# Designing a nanobody against a rosid beta-galactosidase

The target is beta-galactosidase from rosids, possibly a single domain of it: MSQSPEVRLSCEHGWHIAAINFASFGTPEGKCGTFTPGNCHADMLTIVKKACIGQDGCSIPISAAKLGDPCPGVVKRFVVEALCSE

The starting nanobody, numbered sequentially along its chain: QVQLQESGGGLVQAGGSLTLSCAVSGLTYSGNAMGWFRQAPGKEREFVAAIRARTGYTYYTDSVKGRFTISRDNAKNTVFLQMNSLKPEDTAVYYCAALEVLPGYVVASIGYADYWGQGTQVTVSS

Backbone model:
Amino acid sequence: MSQSPEVRLSCEHGWHIAAINFASFGTPEGKCGTFTPGNCHADMLTIVKKACIGQDGCSIPISAAKLGDPCPGVVKRFVVEALCSE
Amino acid sequence: QVQLQESGGGLVQAGGSLTLSCAVSGLTYSGNAMGWFRQAPGKEREFVAAIRARTGYTYYTDSVKGRFTISRDNAKNTVFLQMNSLKPEDTAVYYCAALEVLPGYVVASIGYADYWGQGTQVTVSS
Repeated sequence: MSQSPEVRLSCEHGWHIAAINFASFGTPEGKCGTFTPGNCHADMLTIVKKACIGQDGCSIPISAAKLGDPCPGVVKRFVVEALCSE
Repeated sequence: QVQLQESGGGLVQAGGSLTLSCAVSGLTYSGNAMGWFRQAPGKEREFVAAIRARTGYTYYTDSVKGRFTISRDNAKNTVFLQMNSLKPEDTAVYYCAALEVLPGYVVASIGYADYWGQGTQVTVSS
């Protein structure tokens, strides 16, 4: 397991990231279109929007040291959902 | 109903090769992300490789780069993991995983998938 893993988003050729619908570090639940934060949630929307909106792809480094730990002692995961548009 | 069926596991000597297959039913292939995870005895399940069905974009954990190749067969809705130069440290149960993605969306995740297979044992002897 790497110290600072990255999450990568990429739209189809000729398309760009137009919106970030959901971004959470913690215990997100649900499926594409219905994600919710769960009991443990660090809101990642601003960080992901800054890195990704208007781009055809982006990488977001995930580090508890930079993000804060919303729930120590809980195994955490990360989910980002974005809309691509021509 | 979504079903993932792994195959191709077995016993192989160090330096050898195996190909794992994952057949998917109940999902449209386009727009989905599929991948492989593995779990060695006494360890947590770890990411191995993933492929985006629509774009073909692939990514790998560092310990398998240059040795493993993930690929897809769009017509059969099947994902493969070609494993070369196998080491005893690659011994694990390998799980196929899938993430359902709606048209027009992209999803990226660490530690999350919608569906998992039952696993196939890969044993690499020295």

All structures and binding outcomes here are computed predictions, and none comes from an assay.

1. What does L102I+V106A, in the binder's CDR3 loop, do to the starting design? Predicted affinity is higher, and this candidate becomes the parent, the design on which further replacements are made. Ile102 rests against target Cys32, as leucine did. Ala106 gives up valine's packing against target Leu9, Ala82 and Cys84 but keeps the backbone hydrogen bond to Ala82, which needs no large side chain. Elsewhere, binder Glu100 gains a salt bridge to target Lys31. Because the replacements come together, neither can take the credit alone.

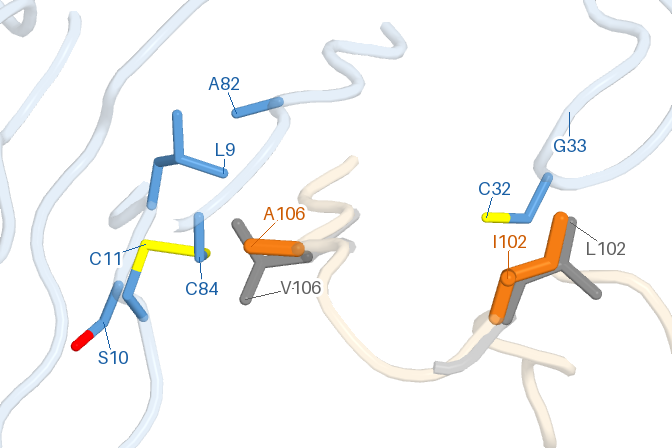
V106A and L102I near target Leu9, Cys32, Ala82 and Cys84, with old side chains in gray, new ones in orange and target residues in blue. Only one of the repeated predictions is pictured each time, with dashes for its possible hydrogen bonds; the text goes by what most predictions agree on, which may be fewer bonds.

2. How does the parent respond to D114E in CDR3? Predicted affinity is far lower, so the parent stays. Binder Asp114 lies against target Lys31, and glutamate offers the same negative charge on a side chain one carbon longer. The candidate has no reliably modelled binding position, so its contacts cannot be read. By inference, length or shape matters here, and charge alone is not enough.

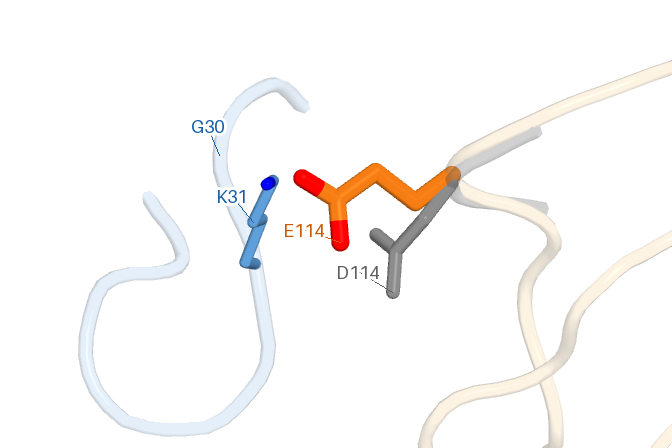
D114E laid onto the parent's pose, beside target Gly30 and Lys31.

3. What follows from placing two tyrosines in CDR3 with A106Y+D114Y? The candidate has much lower predicted affinity and is dropped. In the parent, Ala106 pairs its backbone with target Ala82, and Asp114 meets target Lys31. No dependable complex emerges with the tyrosines. A ring at 106 might crowd the backbone pairing, but position 114 has already proved sensitive, so either replacement could be responsible.

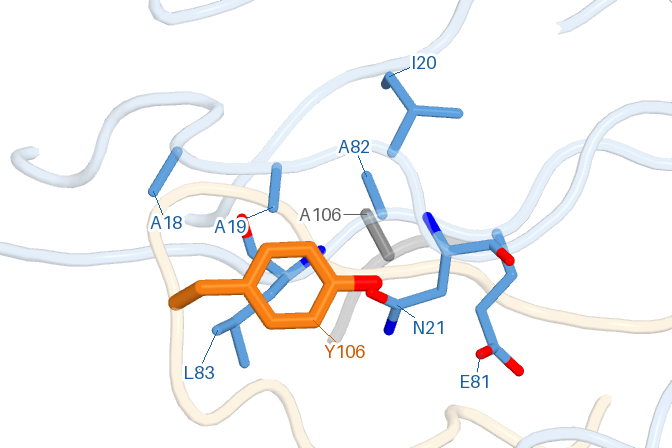
A106Y superimposed on the parent's pose, with target Asn21, Glu81, Ala82 and Leu83.

4. What is the effect of I102L+Y105R, which returns position 102 to leucine? Predicted affinity is about the same, and the parent is kept. Either isomer at 102 touches target Cys32. Binder Tyr105 lies across target Cys32, Glu81 and Leu83, whereas Arg105 keeps Cys32, loses Leu83 and forms a salt bridge with Glu81. The new charge pair may roughly repay the lost ring packing, though its effect is not isolated.

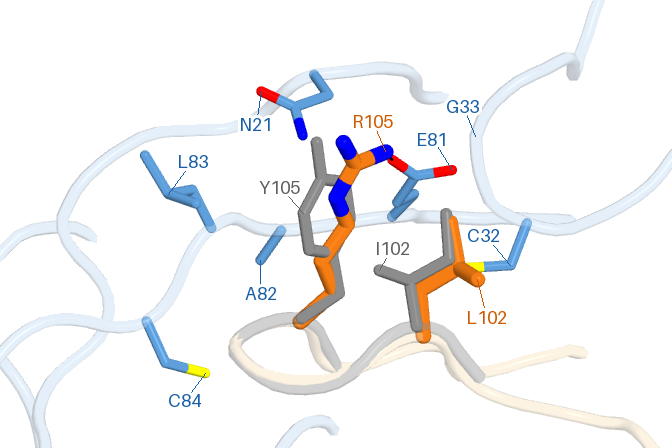
Y105R and I102L beside target Cys32, Glu81 and Leu83.

5. How does R52E+V101I, a charge reversal in CDR2 with an extra carbon in CDR3, compare? Predicted affinity is far higher, making this the new parent. Binder Arg52 had a salt bridge to target Glu12, while Glu52 only grazes target Arg8. Position 101 brushes target Cys32 before and after. Binder Ala106 and Tyr115 gain packing against target Leu9 and Lys31 respectively, while binder Thr55 leaves target Glu12 and binder Glu100 loses its bridge to Lys31. An acid may be a better neighbor for Arg8 than another arginine, but the contacts do not readily explain so large a gain.

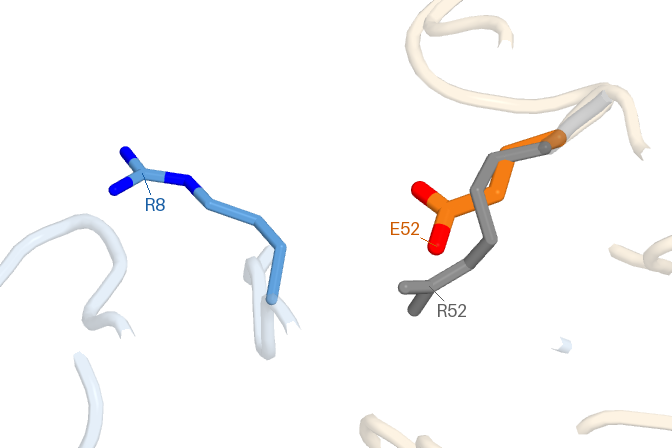
R52E near target Arg8, with the earlier binder laid onto the new pose.

6. What happens with A106R+Y112I in CDR3? Predicted affinity is much lower, and neither replacement is kept. The parent's Ala106 now sits against target Leu9 and Cys11. Its Tyr112 hydrogen-bonds to the backbone of target Gly30 and leans on Phe35, Arg77 and Val79. The candidate cannot be placed with confidence. Isoleucine lacks both the ring and the hydroxyl, and arginine brings length and charge to a nonpolar spot, so both are plausible causes.

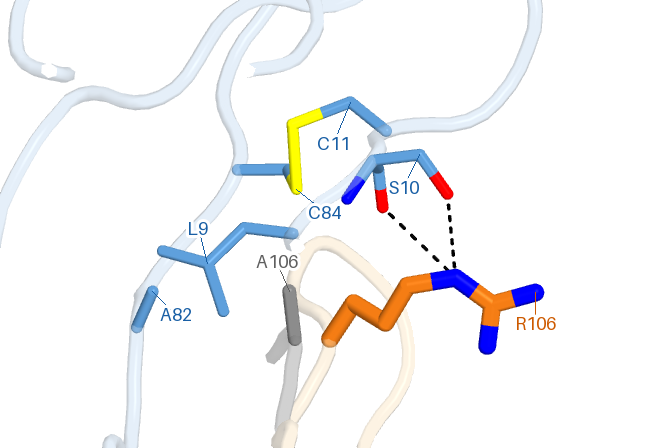
A106R among target Leu9, Cys11, Ala82 and Cys84.

7. What does A50G in CDR2 do? It gives lower predicted affinity, so alanine stays. The methyl group of binder Ala50 touches target Met1, whereas glycine holds no consistent contact with the target. That small hydrophobic contact probably contributes, although glycine's flexibility could also loosen this part of the binder.

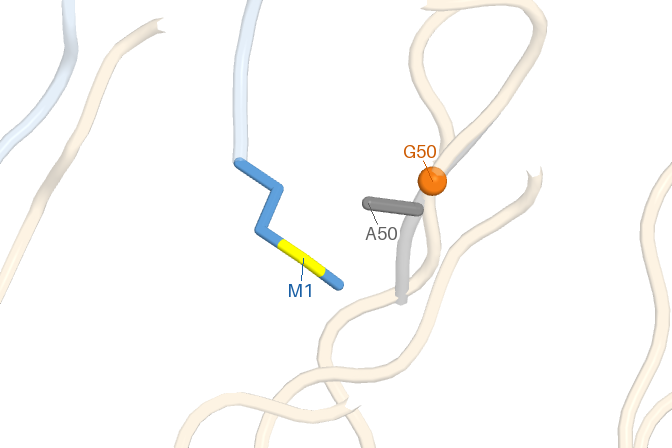
A50G next to target Met1.

8. How does R54K+E100N fare? Predicted affinity ends up far lower, and the parent stands. Binder Arg54, in CDR2, hydrogen-bonds to the backbone of target Ser10 and lies against Glu12, while binder Glu100 only skims target Cys32. The candidate's modelled position is too uncertain to inspect. Lysine keeps the charge but lacks arginine's flat array of hydrogen-bond donors, which may matter. An effect of Asn100 on the shape of CDR3 is also possible.

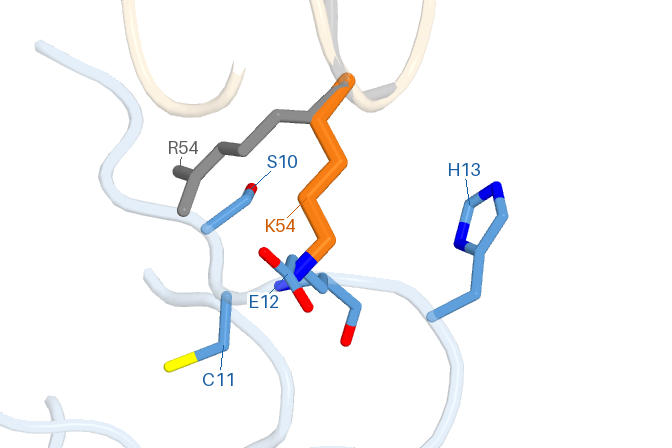
R54K laid onto the parent's pose, alongside target Ser10, Cys11, Glu12 and His13.

9. What comes of removing a hydroxyl from CDR2 with Y59F? Predicted affinity is essentially unchanged, and the parent keeps its tyrosine. Both rings lie against target Arg8, a common arrangement for an aromatic group and an arginine. Since the hydroxyl is the only difference, it appears to add little.

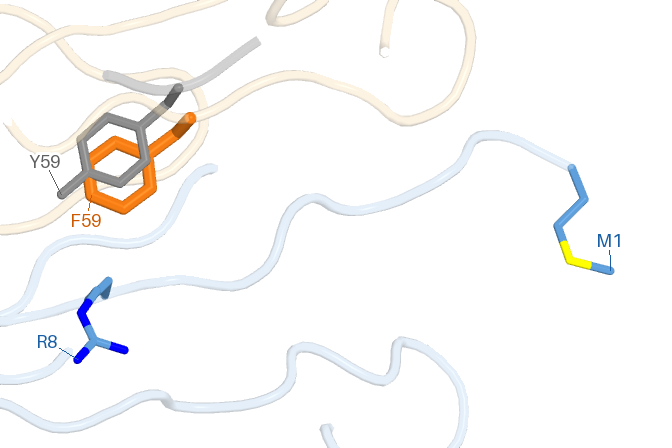
Y59F with target Met1 and Arg8.

10. Where does G104L+A113E leave the design? It has far lower predicted affinity and is set aside. In the parent, Gly104 makes a backbone hydrogen bond with target Cys84, and Ala113 just reaches target Met1. No trustworthy arrangement is found for the candidate. Glycine can adopt backbone angles that are difficult for leucine, and glutamate may be poorly suited to a place beside methionine. Both explanations are inferences, and this pair cannot separate them.

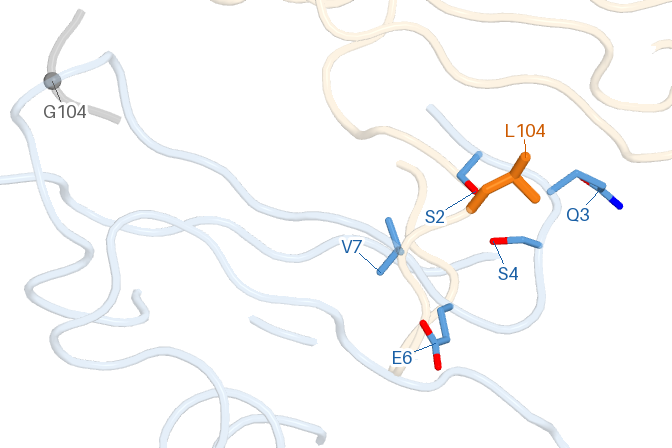
G104L overlaid on the parent's pose, with target Ser2, Gln3, Ser4, Glu6 and Val7.

11. What results from Y105R+S109A in CDR3? Predicted affinity is lower, so the parent remains. Arg105 keeps tyrosine's contacts with target Cys32 and Glu81 and adds a salt bridge to the latter. Binder Ser109 had a backbone hydrogen bond with target Ser2, while Ala109 meets target Val79 instead. Binder Ala106 and Tyr115 also lose packing against target Cys11 and Lys31 respectively. Y105R was part of a neutral pair in candidate 4, which casts suspicion on S109A, although the parent was different then.

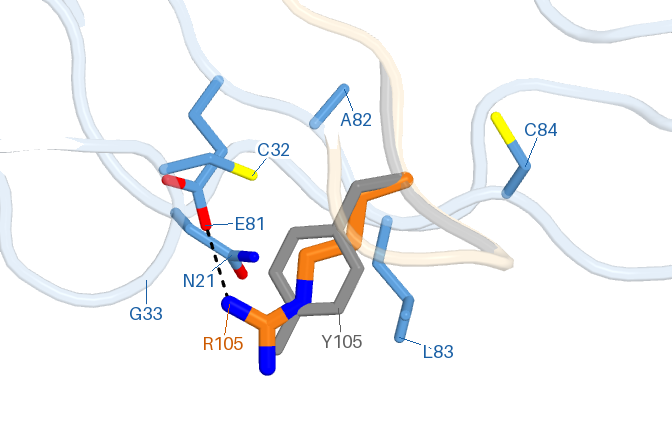
Y105R near target Cys32, Glu81 and Leu83.

12. What is the result of enlarging two CDR2 side chains with T55L+Y57W? The pair yields lower predicted affinity and is not carried forward. Binder Thr55 lightly touches target Ser10 and Cys11, and Leu55 is similarly marginal against Cys11 and His13. Trp57 settles against target Ser10, which tyrosine only brushed. The contacts give no clear reason for the decline, though added hydrophobic bulk may suit this fairly polar patch poorly.

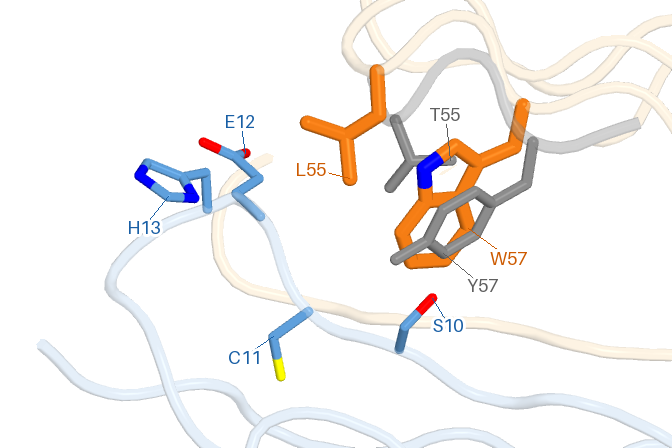
T55L and Y57W beside target Ser10, Cys11, Glu12 and His13.

13. How does A50F+A106W, exchanging two alanines for aromatic residues, turn out? Predicted affinity is much lower, and both alanines stay. In the parent, Ala50 meets target Met1, while Ala106 fits against target Leu9 and Cys11 and bonds to the Ala82 backbone. The candidate has no convincing docked structure, and crowding at either site could be why. All three large residues tried at 106 accompany steep losses, but each comes with a second replacement.

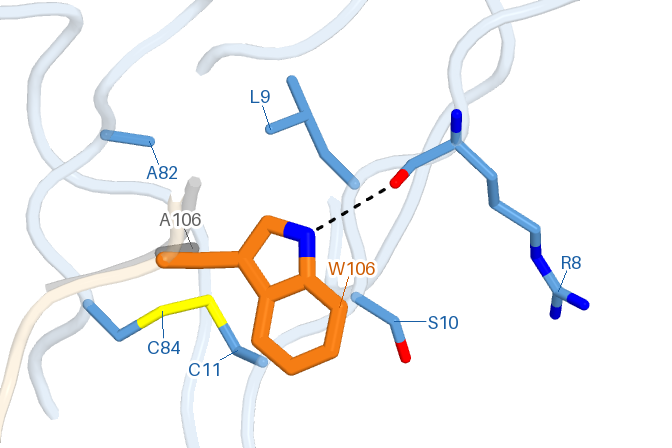
A106W among target Leu9, Cys11, Ala82 and Cys84.

14. What does V107I+I110V, adding a carbon at one CDR3 site and removing one at another, do? Predicted affinity stays about level, and the parent is retained. Ile107 covers target Cys32, Phe35 and Glu81, just as valine does. Val110 keeps target Val7 and Phe78, including the backbone bond to Phe78, but no longer reaches Ile62. Packing also lapses between binder Ala106 and target Leu9, and between binder Tyr115 and target Lys31. These largely hydrophobic sites seem to accept either branched residue, unless opposing effects cancel.

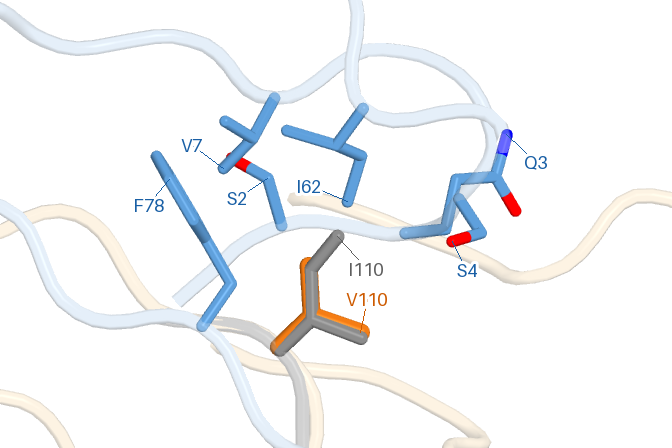
I110V with target Val7, Ile62 and Phe78.

15. How does G111S in CDR3 compare with the parent? There is no appreciable change in predicted affinity, so glycine stays. Binder Gly111 has only glancing contact with target Ser2 and Arg77, and serine adds an equally faint touch on Gln3. There appears to be room for a small side chain here, but little for it to engage.

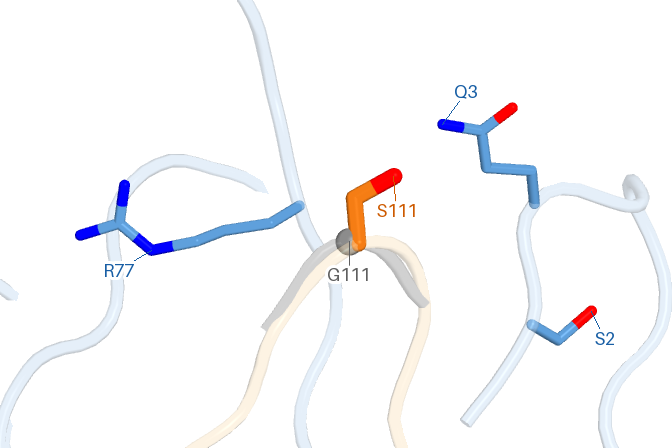
G111S near target Ser2, Gln3 and Arg77.

16. What happens when Y59P puts a proline in CDR2? Predicted affinity is higher, and the replacement is adopted. Binder Tyr59 lay against target Arg8, whereas Pro59 rests on target Ser2. Proline's compact ring may accommodate the target's N-terminus better, or its restricted backbone may steady the binder. Together with the neutral Y59F, this suggests that neither the hydroxyl nor the aromatic ring is needed here.

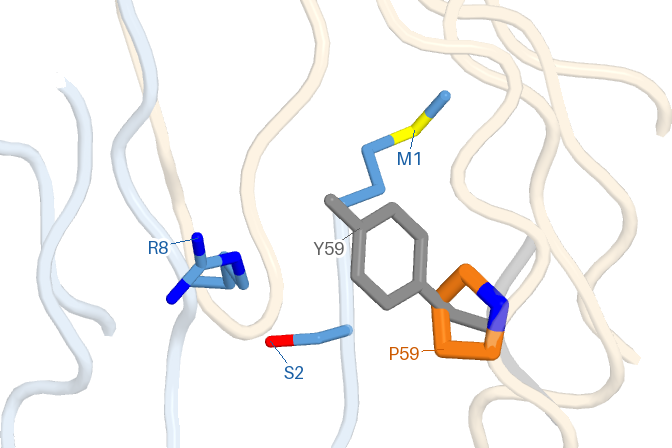
Y59P with target Met1, Ser2 and Arg8.

Candidate 16 is the best design overall. It carries R52E+Y59P+V101I+L102I+V106A, and its predicted affinity is far higher than that of the starting nanobody.

Its sequence is: QVQLQESGGGLVQAGGSLTLSCAVSGLTYSGNAMGWFRQAPGKEREFVAAIEARTGYTPYTDSVKGRFTISRDNAKNTVFLQMNSLKPEDTAVYYCAALEIIPGYAVASIGYADYWGQGTQVTVSS

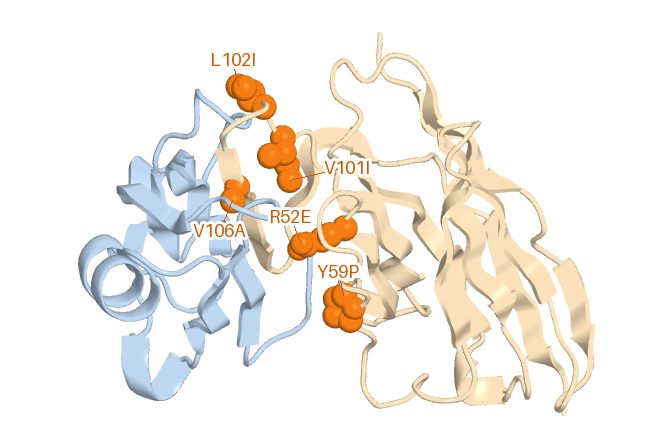
The whole final complex, with the target in pale blue, the binder in pale orange and the side chains that differ from the start as orange spheres.

For this target, the predictions favor a CDR3 that pairs with a target strand. The backbones of binder Gly104, Ala106, Ala108 and Ile110 hydrogen-bond to target Cys84, Ala82, Val80 and Phe78 respectively. Along this stretch, the favored side chains are small at 104 and 106, and branched and hydrophobic at 102, 107 and 110. Binder Tyr105 covers target Cys32, Glu81 and Leu83, and binder Tyr112 combines packing with a hydrogen bond to target Gly30. Binder Asp114 and Tyr115 hold target Lys31, with the short acid strongly preferred at 114.

Outside CDR3, the predictions favor alanine at 50 and proline at 59, which join framework residues Phe37, Phe47 and Thr61 around the target's first three residues. Binder Arg54 forms a salt bridge with target Glu12, and binder Tyr57 lies against target Arg8. The binder's Glu52 and Ile101 are favored as a pair, despite making little direct contact.

The clearest replacements to avoid are glutamate at 114 and glycine at 50, each of which lowers predicted affinity on its own. Evidence from pairs also argues, less firmly, against bulky residues at 50, 104 and 106, larger ones at 55 and 57, an acid at 113, and giving up Arg54, Glu100, Ser109 or Tyr112.